Researcher: The target is the damage-inducible protein DinB, from Bacteria.

Target sequence: MTVRDLYTLFDYSYWANEKLLRRIEPLTPEAFTRPVAGSYRSIRNTLVHVLSTEWGWLSRCGGLERGRRLEADDYPTLESIRRDWRPVEAHMRAFLDGLEDADLARMVVYTGAGGAKRSMPLGALLHHAANHAVHHRGQVALLLRELGHTPGNVDLLFYYAEKRGVPAW

Starting binder sequence: MSDEKIARLARKIDGMDPLEGAAFFFLKFRQIERRDIRRLARALSPRRRRELEEALRRIGFPYPELARAARRILRRAR

Modelled complex:
């Protein structure tokens, strides 16, 4: 896996985020925050978890000290989530632009459960952050269907097809 | 840091959109010596320095003190 591959996965992630956020826009505030069976029980809580996790891994990978914790209660509206995700995206793109493929083998030390020190290659942590977003976008799509809204199609193949100007299927 | 490396960083920032450029400048502000970050700021165009100064208000949301310091570097690079 190269830095170029990782940049593509995050470009995909932001493309997919935008597609899903547009499907979330018609929800009432109650539907947006309402607990539904699933990972974090509401669309809002699931999106905040994705944002928080992406920021957390970027901070660890980039040598930034962790800032304030991102809590669901700080994000009452979709607009507040968009407001904070734009800077996180800018930081991620800038970080990746500063990398070379050789940097992906560098070990990143972080604190795990119970305060234990862990370490992983930079490339593995970045790959995990991109894949973690895919995992939770699937949960958002399911929650949207449970609320009577179509989530559209955010599969990676559709991202590549759009970039080529051809049908995916 | 060499003059050529400073110039290369400045050209890289000039090729980015303002929000990404501000995030990249902020990353370098934390990584490199104060004298070199000042040299980088001076190597940017006056227009680019103004764009990044404004964008730093947005990208610094979890670190407002550091963002203010980075903005001061850009302001004083005249």
């Amino acid at each position: 896996m190269t830095v170029r591959d990782l940049y593509t996965l995050f470009d995909y992630s932001y493309w997919a985020n935008e597609k899903l956020l547009r499907r979330i826009e018609p929800l009432t505030p109650e539907a947006f925050t309402r607990p539904v069976a699933g990972s974090y029980r509401s669309i809002r809580n699931t999106l905040v978890h994705v944002l928080s996790t992406e920021w957390g891994w970027l901070s660890r990978c980039g040598g930034l000290e962790r800032g304030r914790r991102l809590e669901a209660d700080d994000y009452p509206t979709l607009e507040s989530i968009r407001r904070d995700w734009r800077p996180v995206e800018a930081h991620m793109r800038a970080f990746l632009d500063g990398l070379e493929d050789a940097d992906l083998a560098r070990m990143v030390v972080y604190t795990g459960a119970g305060g234990a020190k862990r370490s992983m290659p930079l490339g593995a942590l970045l790959h995990h952050a991109a894949n973690h977003a895919v995992h939770h976008r699937g949960q958002v799509a399911l929650l949207l269907r449970e609320l009577g809204h179509t989530p559209g199609n955010v599969d990676l193949l559709f991202y590549y097809a759009e970039k080529r100007g051809v049908p995916a299927w | 840091m060499s003059d050529e490396k400073i110039a290369r960083l400045a050209r890289k920032i000039d090729g980015m959109d303002p929000l990404e450029g501000a995030a990249f400048f902020f990353l370098k502000f934390r990584q490199i010596e104060r004298r070199d970050i000042r040299r980088l700021a001076r190597a940017l165009s006056p227009r680019r320095r103004r764009e990044l100064e404004e964008a730093l208000r947005r990208i610094g949301f979890p670190y407002p003190e550091l963002a203010r310091a980075a903005r001061r570097i850009l302001r004083r690079a005249r």

Structures and outcomes alike are computed here: the labels reflect how good an interface is predicted to be, and no experiment stands behind them.

Researcher: R30 is in the binder's helix 2. If we swap in the R30Q mutant, does the binder hold onto the target any differently?

Modeller: Not really; the predicted hold is about the same, so the starting design stays the current lead. R30 packs against the target's L64, in a loop, and Q30 keeps that contact. Nearby, the binder's L27 also gains packing on the target's A94. Glutamine is long and flexible like arginine but uncharged, so the positive charge is probably not essential here.

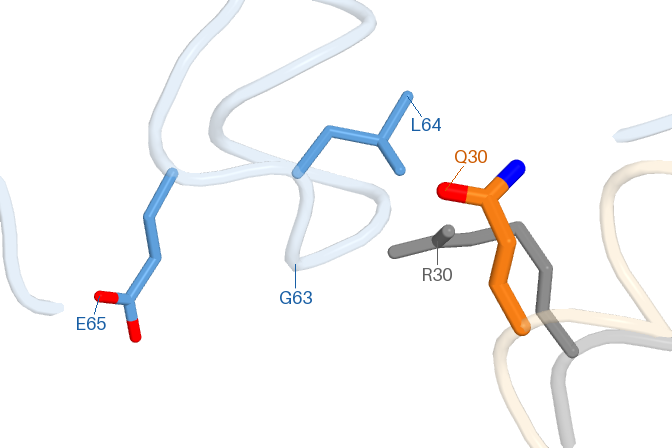
R30Q near the target's G63, L64 and E65, with the old side chain in gray, the new one in orange and the target's residues in blue. These views use one predicted model apiece and draw its polar contacts as dashes; a bond that most other predictions lack is treated as absent in the text.

Researcher: A23 is further back on helix 2. Does A23N compromise recognition of the target?

Modeller: Yes, recognition is predicted to be badly compromised, and the current lead is unchanged. A23 is a small, nonpolar residue packed on the target's A90 and H91. For N23 the model gives no reliable placement, so there are no new contacts to read. A likely reason is that asparagine brings a bulkier, polar group to a spot that suits a small, greasy one.

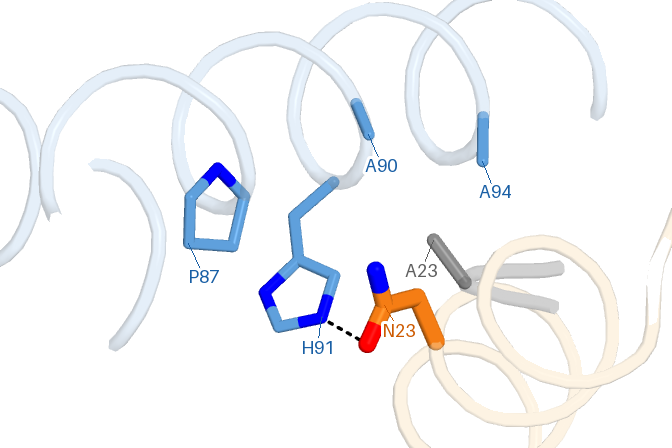
A23N beside the target's P87, A90, H91 and A94.

Researcher: Back to position 30. How should the R30H mutant be ranked against the current lead in binding the target?

Modeller: Below it, by a plain margin in the predictions, so R30 stays. The arginine's packing on the target's L64 can't be traced in the mutant, because H30 isn't placed with confidence. Histidine is shorter and more rigid than arginine or glutamine, which may make L64 harder to cover from this position.

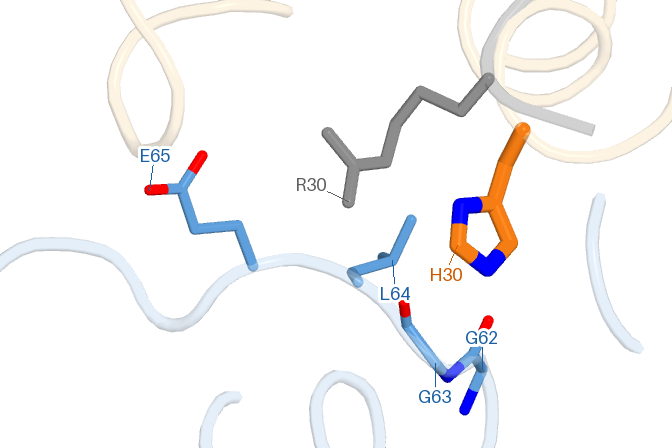
R30H near the target's G62, G63, L64 and E65.

Researcher: And a larger ring at the same place? If we swap in the R30Y mutant, does the binder hold onto the target any differently?

Modeller: Yes, it is predicted to lose hold, and by a large margin. The current lead keeps R30. Once more the starting contact is packing on the target's L64, and the mutant's pose is too uncertain to show what replaces it. Taken with the glutamine and histidine results, this suggests that position 30 prefers a flexible chain to a ring.

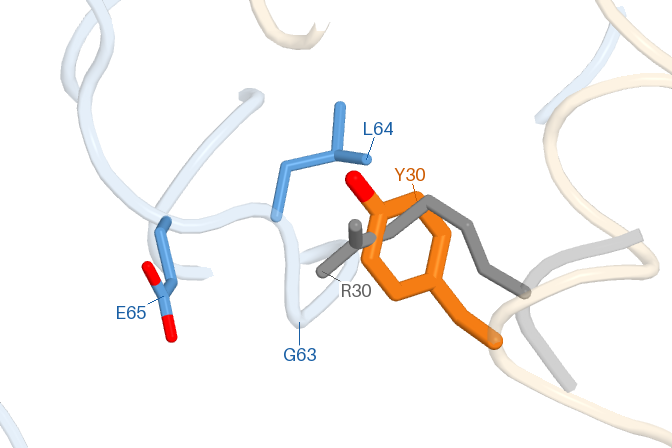
R30Y laid onto the earlier design's pose, with the target's G63, L64 and E65.

Researcher: F26 is also on helix 2. Does F26Y compromise recognition of the target?

Modeller: Yes, the model expects recognition to be severely compromised, so F26 stays in the current lead. F26 packs on the target's H91, ring against ring. Tyrosine keeps the aromatic ring and adds only a hydroxyl, yet the model can't settle on a pose for it. The added polar group may be poorly accommodated, though the contacts alone don't account for so large a drop.

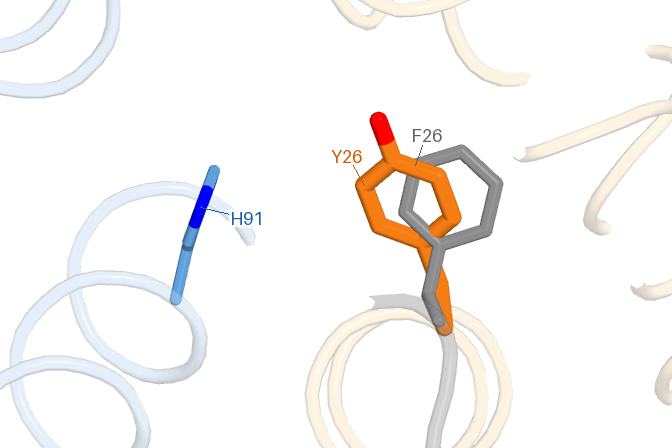
F26Y facing the target's H91.

Researcher: Now two mutations together: I59M, in helix 4, and F61Y, in the loop that follows. How should the I59M/F61Y mutant be ranked against the current lead in binding the target?

Modeller: Far below it, according to the predictions, and neither mutation is carried forward. In the lead, I59 packs on the target's P87 and H91, and its backbone hydrogen-bonds to H91. F61 packs on the target's D84 and P87. Neither new side chain gets a dependable position. Since the two changes come together, the loss can't be assigned to one or the other.

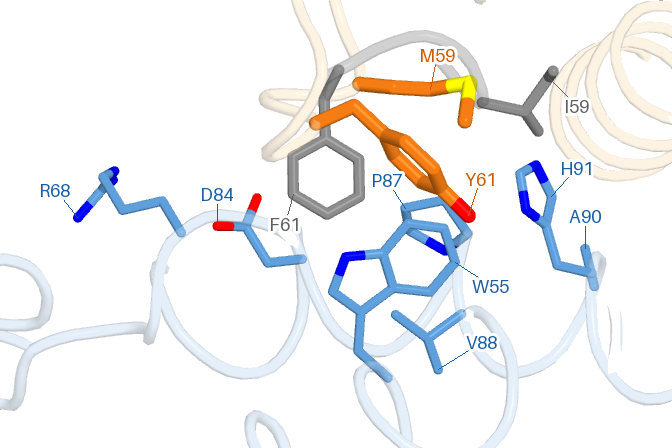
I59M and F61Y near the target's W55, R68, D84, P87, V88, A90 and H91.

Researcher: F24 is another helix 2 phenylalanine. If we swap in the F24Y mutant, does the binder hold onto the target any differently?

Modeller: Not really; the prediction puts it about level, and the current lead keeps F24. The phenylalanine packs on the target's A94, and Y24 does the same. The extra hydroxyl appears to be tolerated here, perhaps because it doesn't disturb that packing. The same change at F26 is predicted to be very costly, so the two phenylalanines are not interchangeable.

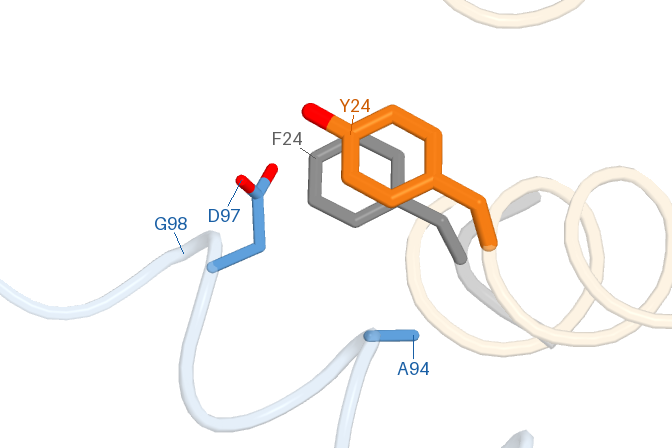
F24Y beside the target's A94, D97 and G98.

Researcher: Another pair: L19Y at the start of helix 2, and Y63H in the loop. Does L19Y/Y63H compromise recognition of the target?

Modeller: Yes, recognition is predicted to be compromised, plainly though not drastically. The lead stays as it is. L19 packs on the target's R86 and A90. Y63 packs on the target's W55, L64 and G67, and its side chain hydrogen-bonds to the backbone of E65. Neither replacement is placed confidently, and the pair doesn't reveal which mutation does the harm.

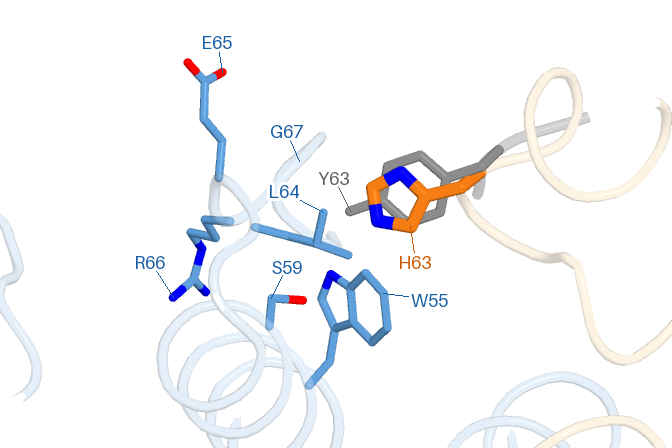
Y63H, from the double mutant, near the target's W55, S59, L64, E65, R66 and G67.

Researcher: Take I59 alone, then. How should the I59A mutant be ranked against the current lead in binding the target?

Modeller: Level with it, as far as the predictions can tell, so I59 remains. A59 loses the side-chain packing on the target's P87 and H91 but keeps the backbone hydrogen bond to H91. The retained bond may help explain why trimming the side chain costs so little in this background.

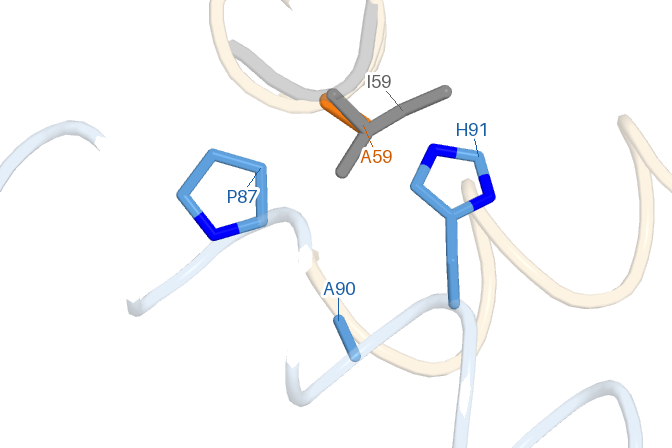
I59A near the target's P87, A90 and H91.

Researcher: And L19 alone, cut back the same way? If we swap in the L19A mutant, does the binder hold onto the target any differently?

Modeller: Yes, it is predicted to lose hold, by a plain margin, and L19 stays in the lead. Leucine packs on the target's R86 and A90, while the model is unsure where A19 ends up. Alanine is nonpolar too but much smaller, so the likely problem is lost bulk. This makes L19 a useful contact in its own right, without settling what went wrong in the earlier pair.

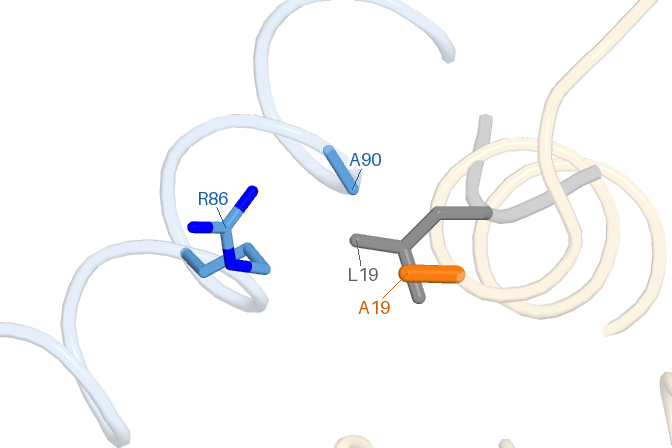
L19A beside the target's R86 and A90.

Researcher: Next, two helix 2 mutations together, E20R and F24H. Does E20R/F24H compromise recognition of the target?

Modeller: No, recognition is predicted to improve, and this double mutant becomes the current lead. E20 has only marginal contact with the target's A90, R93 and A94. R20 hydrogen-bonds to the target's Y7, packs on R93 and forms a salt bridge with D97. H24 keeps the packing on A94 that F24 had, and adds packing and a hydrogen bond to D97. The binder's L27 also packs on A94 now. A fair inference is that two side chains able to engage the acidic D97 suit this corner, but their separate shares are unknown.

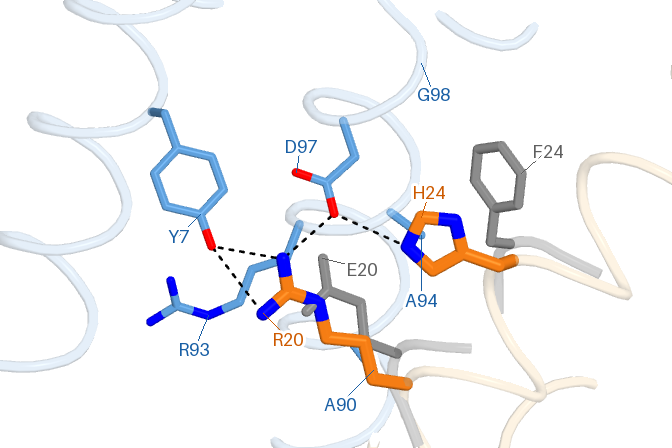
E20R and F24H around the target's Y7, A90, R93, A94, D97 and G98.

Researcher: With R20 and H24 in place, return to helix 4. How should the I59V mutant be ranked against the current lead in binding the target?

Modeller: Below it, by a plain margin in the predictions, so I59 is kept. In this lead I59 packs on the target's P87. V59 packs on H91 instead, and its backbone hydrogen-bonds to H91. That is an exchange of contacts rather than a clear loss, and alanine came out level in the earlier background. The contacts don't explain this result.

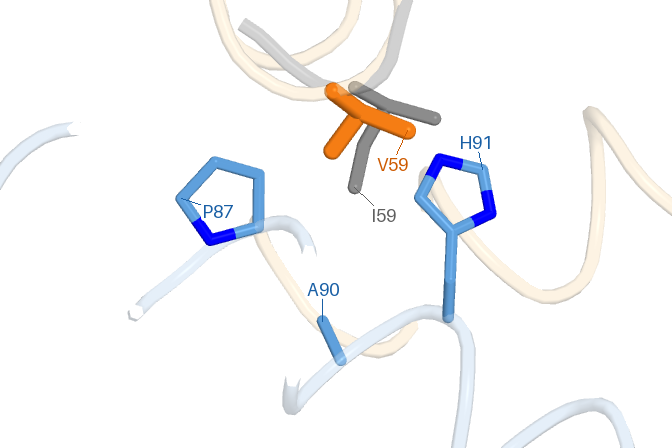
I59V near the target's P87, A90 and H91.

Researcher: F61 is in the loop after helix 4. If we swap in the F61K mutant, does the binder hold onto the target any differently?

Modeller: Yes, it is predicted to hold on better, and F61K joins the current lead. F61 packs on the target's D84 and P87. K61 gives up P87, packs on W55 and D84, and forms a salt bridge with D84. Its neighbours shift too: P62 gains packing on the target's G67 and a backbone hydrogen bond with R68, and Y63 reaches R66 but leaves W55. A23 loses its packing on A90. The probable gain is a positive charge set against the acidic D84.

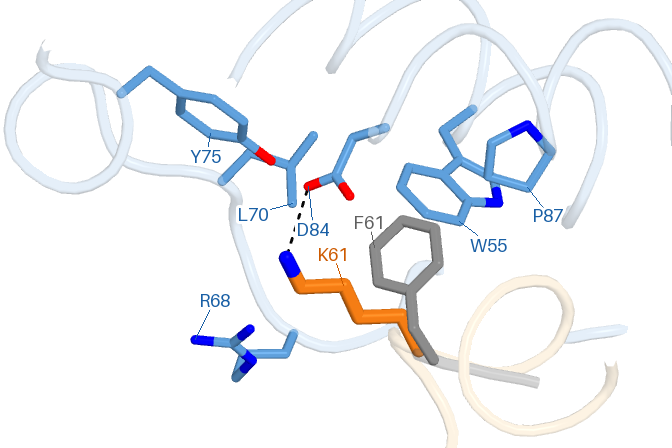
F61K near the target's W55, R68, L70, Y75, D84 and P87.

Researcher: Two residues along is Y63. Does Y63Q compromise recognition of the target?

Modeller: No, recognition is predicted to improve again, and Q63 enters the current lead. In the lead, Y63 hydrogen-bonds to the target's S59 and to the backbone of E65 and G67, and packs on S59, L64, R66 and G67. Q63 keeps the S59 bond and the packing on L64, and hydrogen-bonds to the backbone of E65 and R66. P62 loses its packing on G67. Glutamine's polar side chain suits a loop with exposed backbone, but the packing shrinks overall, so the contacts explain the gain only in part.

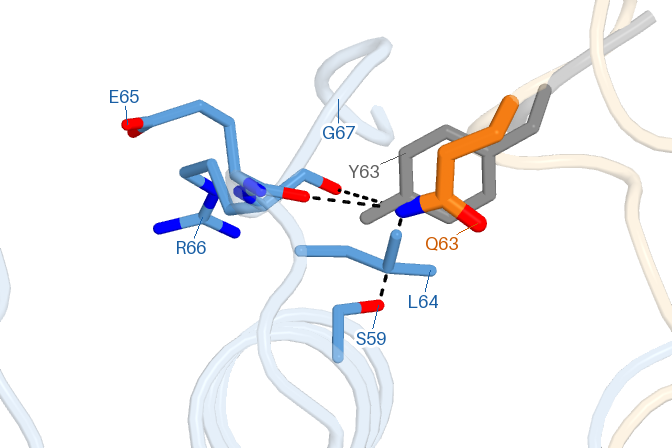
Y63Q near the target's S59, L64, E65, R66 and G67.

Researcher: Position 23 again, now with a large nonpolar residue. How should the A23F mutant be ranked against the current lead in binding the target?

Modeller: Far below it in the predictions, so A23 stays. Alanine packs on the target's H91 in this lead, and F23 can't be positioned reliably. Phenylalanine is greasy, as the site seems to like, but much larger than alanine. With the asparagine result, this suggests that there is little room at position 23.

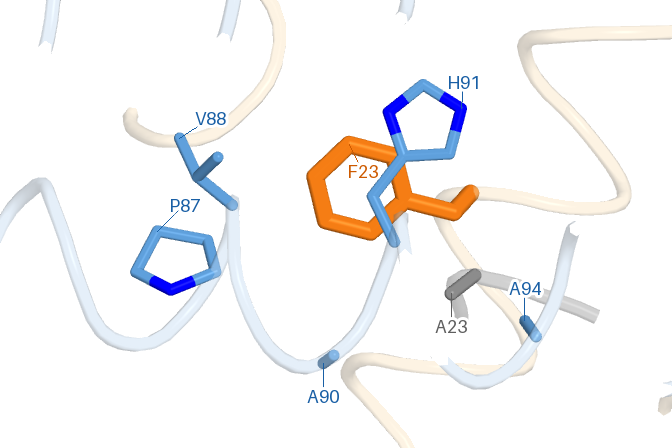
A23F near the target's P87, V88, A90, H91 and A94.

Researcher: L27 is one turn further along helix 2. If we swap in the L27F mutant, does the binder hold onto the target any differently?

Modeller: Yes, it is predicted to lose hold, and by a large margin. L27 remains in the lead. Leucine packs on the target's H91, A94 and F95, while F27 packs only on F95. Two neighbours suffer as well: R20 loses its packing on A90, and H24 its packing on D97. The bulkier ring probably fits less well and disturbs the residues around it.

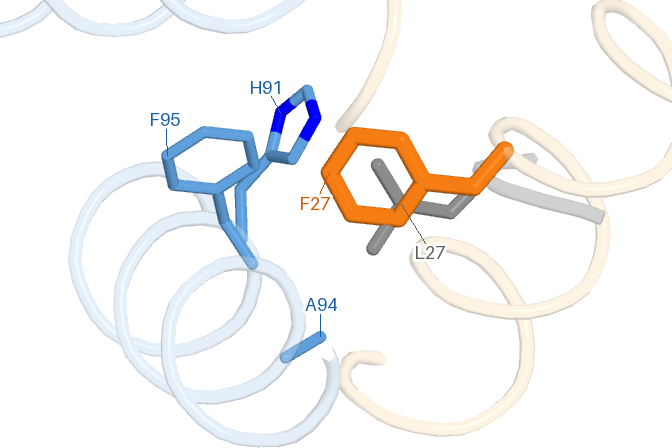
L27F beside the target's H91, A94 and F95.

Researcher: One more change at position 59. Does I59G compromise recognition of the target?

Modeller: Yes, recognition is predicted to be severely compromised, so isoleucine stays. I59 packs on the target's P87 and H91, and the model has no settled pose for G59. Glycine removes the side chain and also tends to loosen a helix. That second effect may be why it does so much worse than alanine did, although alanine was tried in an earlier background.

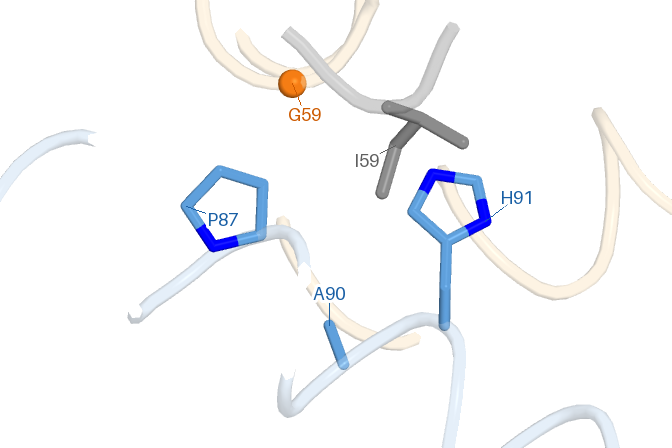
I59G near the target's P87, A90 and H91.

Researcher: Another pair: A23P in helix 2 and K61A in the loop. How should the A23P/K61A mutant be ranked against the current lead in binding the target?

Modeller: Far below it, on the predictions, and neither mutation is kept. A23 packs on the target's H91, while K61 packs on W55 and D84 and holds the salt bridge with D84. The model commits to no position for either replacement. Proline tends to disrupt a helix and alanine can't form a salt bridge, so either could contribute, but the pair can't separate them.

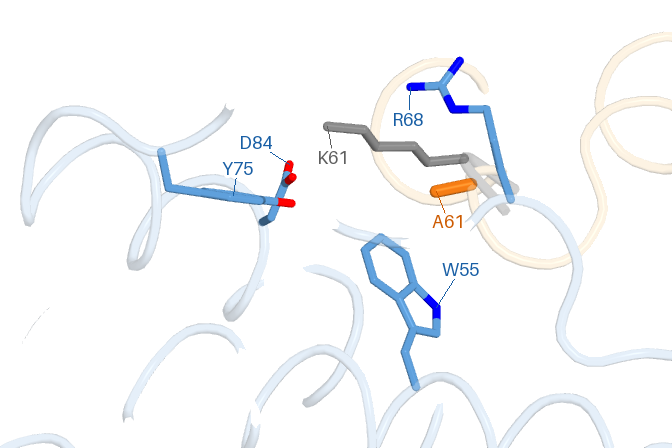
K61A, from the double mutant, laid onto the earlier design's pose, with the target's W55, R68, Y75 and D84.

Researcher: Which design is the overall best, then?

Modeller: The one carrying E20R, F24H, F61K and Y63Q. It is predicted to bind far better than the start, with a confidently modelled interface.

Final binder sequence: MSDEKIARLARKIDGMDPLRGAAHFFLKFRQIERRDIRRLARALSPRRRRELEEALRRIGKPQPELARAARRILRRAR

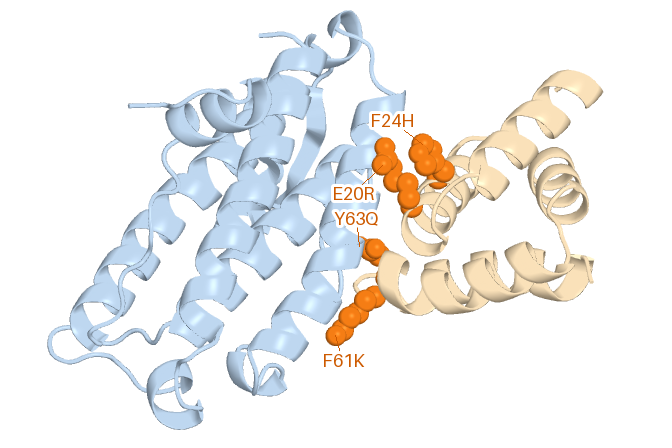
The whole final complex, with the target in pale blue, the binder in pale orange and the side chains that differ from the start as orange spheres.

Researcher: What does this target want from a binder?

Modeller: The predictions favor a nonpolar core on helix 2, with charged and polar groups around it. L19 packs on the target's R86, P87 and A90, and needs more bulk than alanine. A23 should stay small: asparagine and phenylalanine both fare far worse. F26 sits on H91 and does not tolerate tyrosine. L27 covers H91, A94 and F95, and leucine is strongly preferred to phenylalanine.

Beside that core, the target's D97 favors partners such as R20 and H24, though they are credited only as a pair. At position 30, a flexible arginine or glutamine is favored over histidine or tyrosine. In the final model R30 packs on L64 and its side chain hydrogen-bonds to the backbone of G62.

Researcher: And the second contact region, helix 4 and its loop?

Modeller: Keep isoleucine at 59, against P87 and H91. Alanine was level in the starting background, while valine and glycine fell behind in later ones, so the size of side chain needed is unsettled. At 61, lysine is favored over phenylalanine, facing the acidic D84. At 63, glutamine is favored over tyrosine, with its side chain bonding to S59 and to the backbone of E65 and R66. Histidine there was tried only alongside L19Y, so its own effect is unknown.

What to avoid, then, is bulk or polarity at 23, rings at 30, a trimmed leucine at 19, and glycine at 59. Proline within helix 2 is a sensible thing to avoid on general grounds, but here it was tested only together with the loss of K61.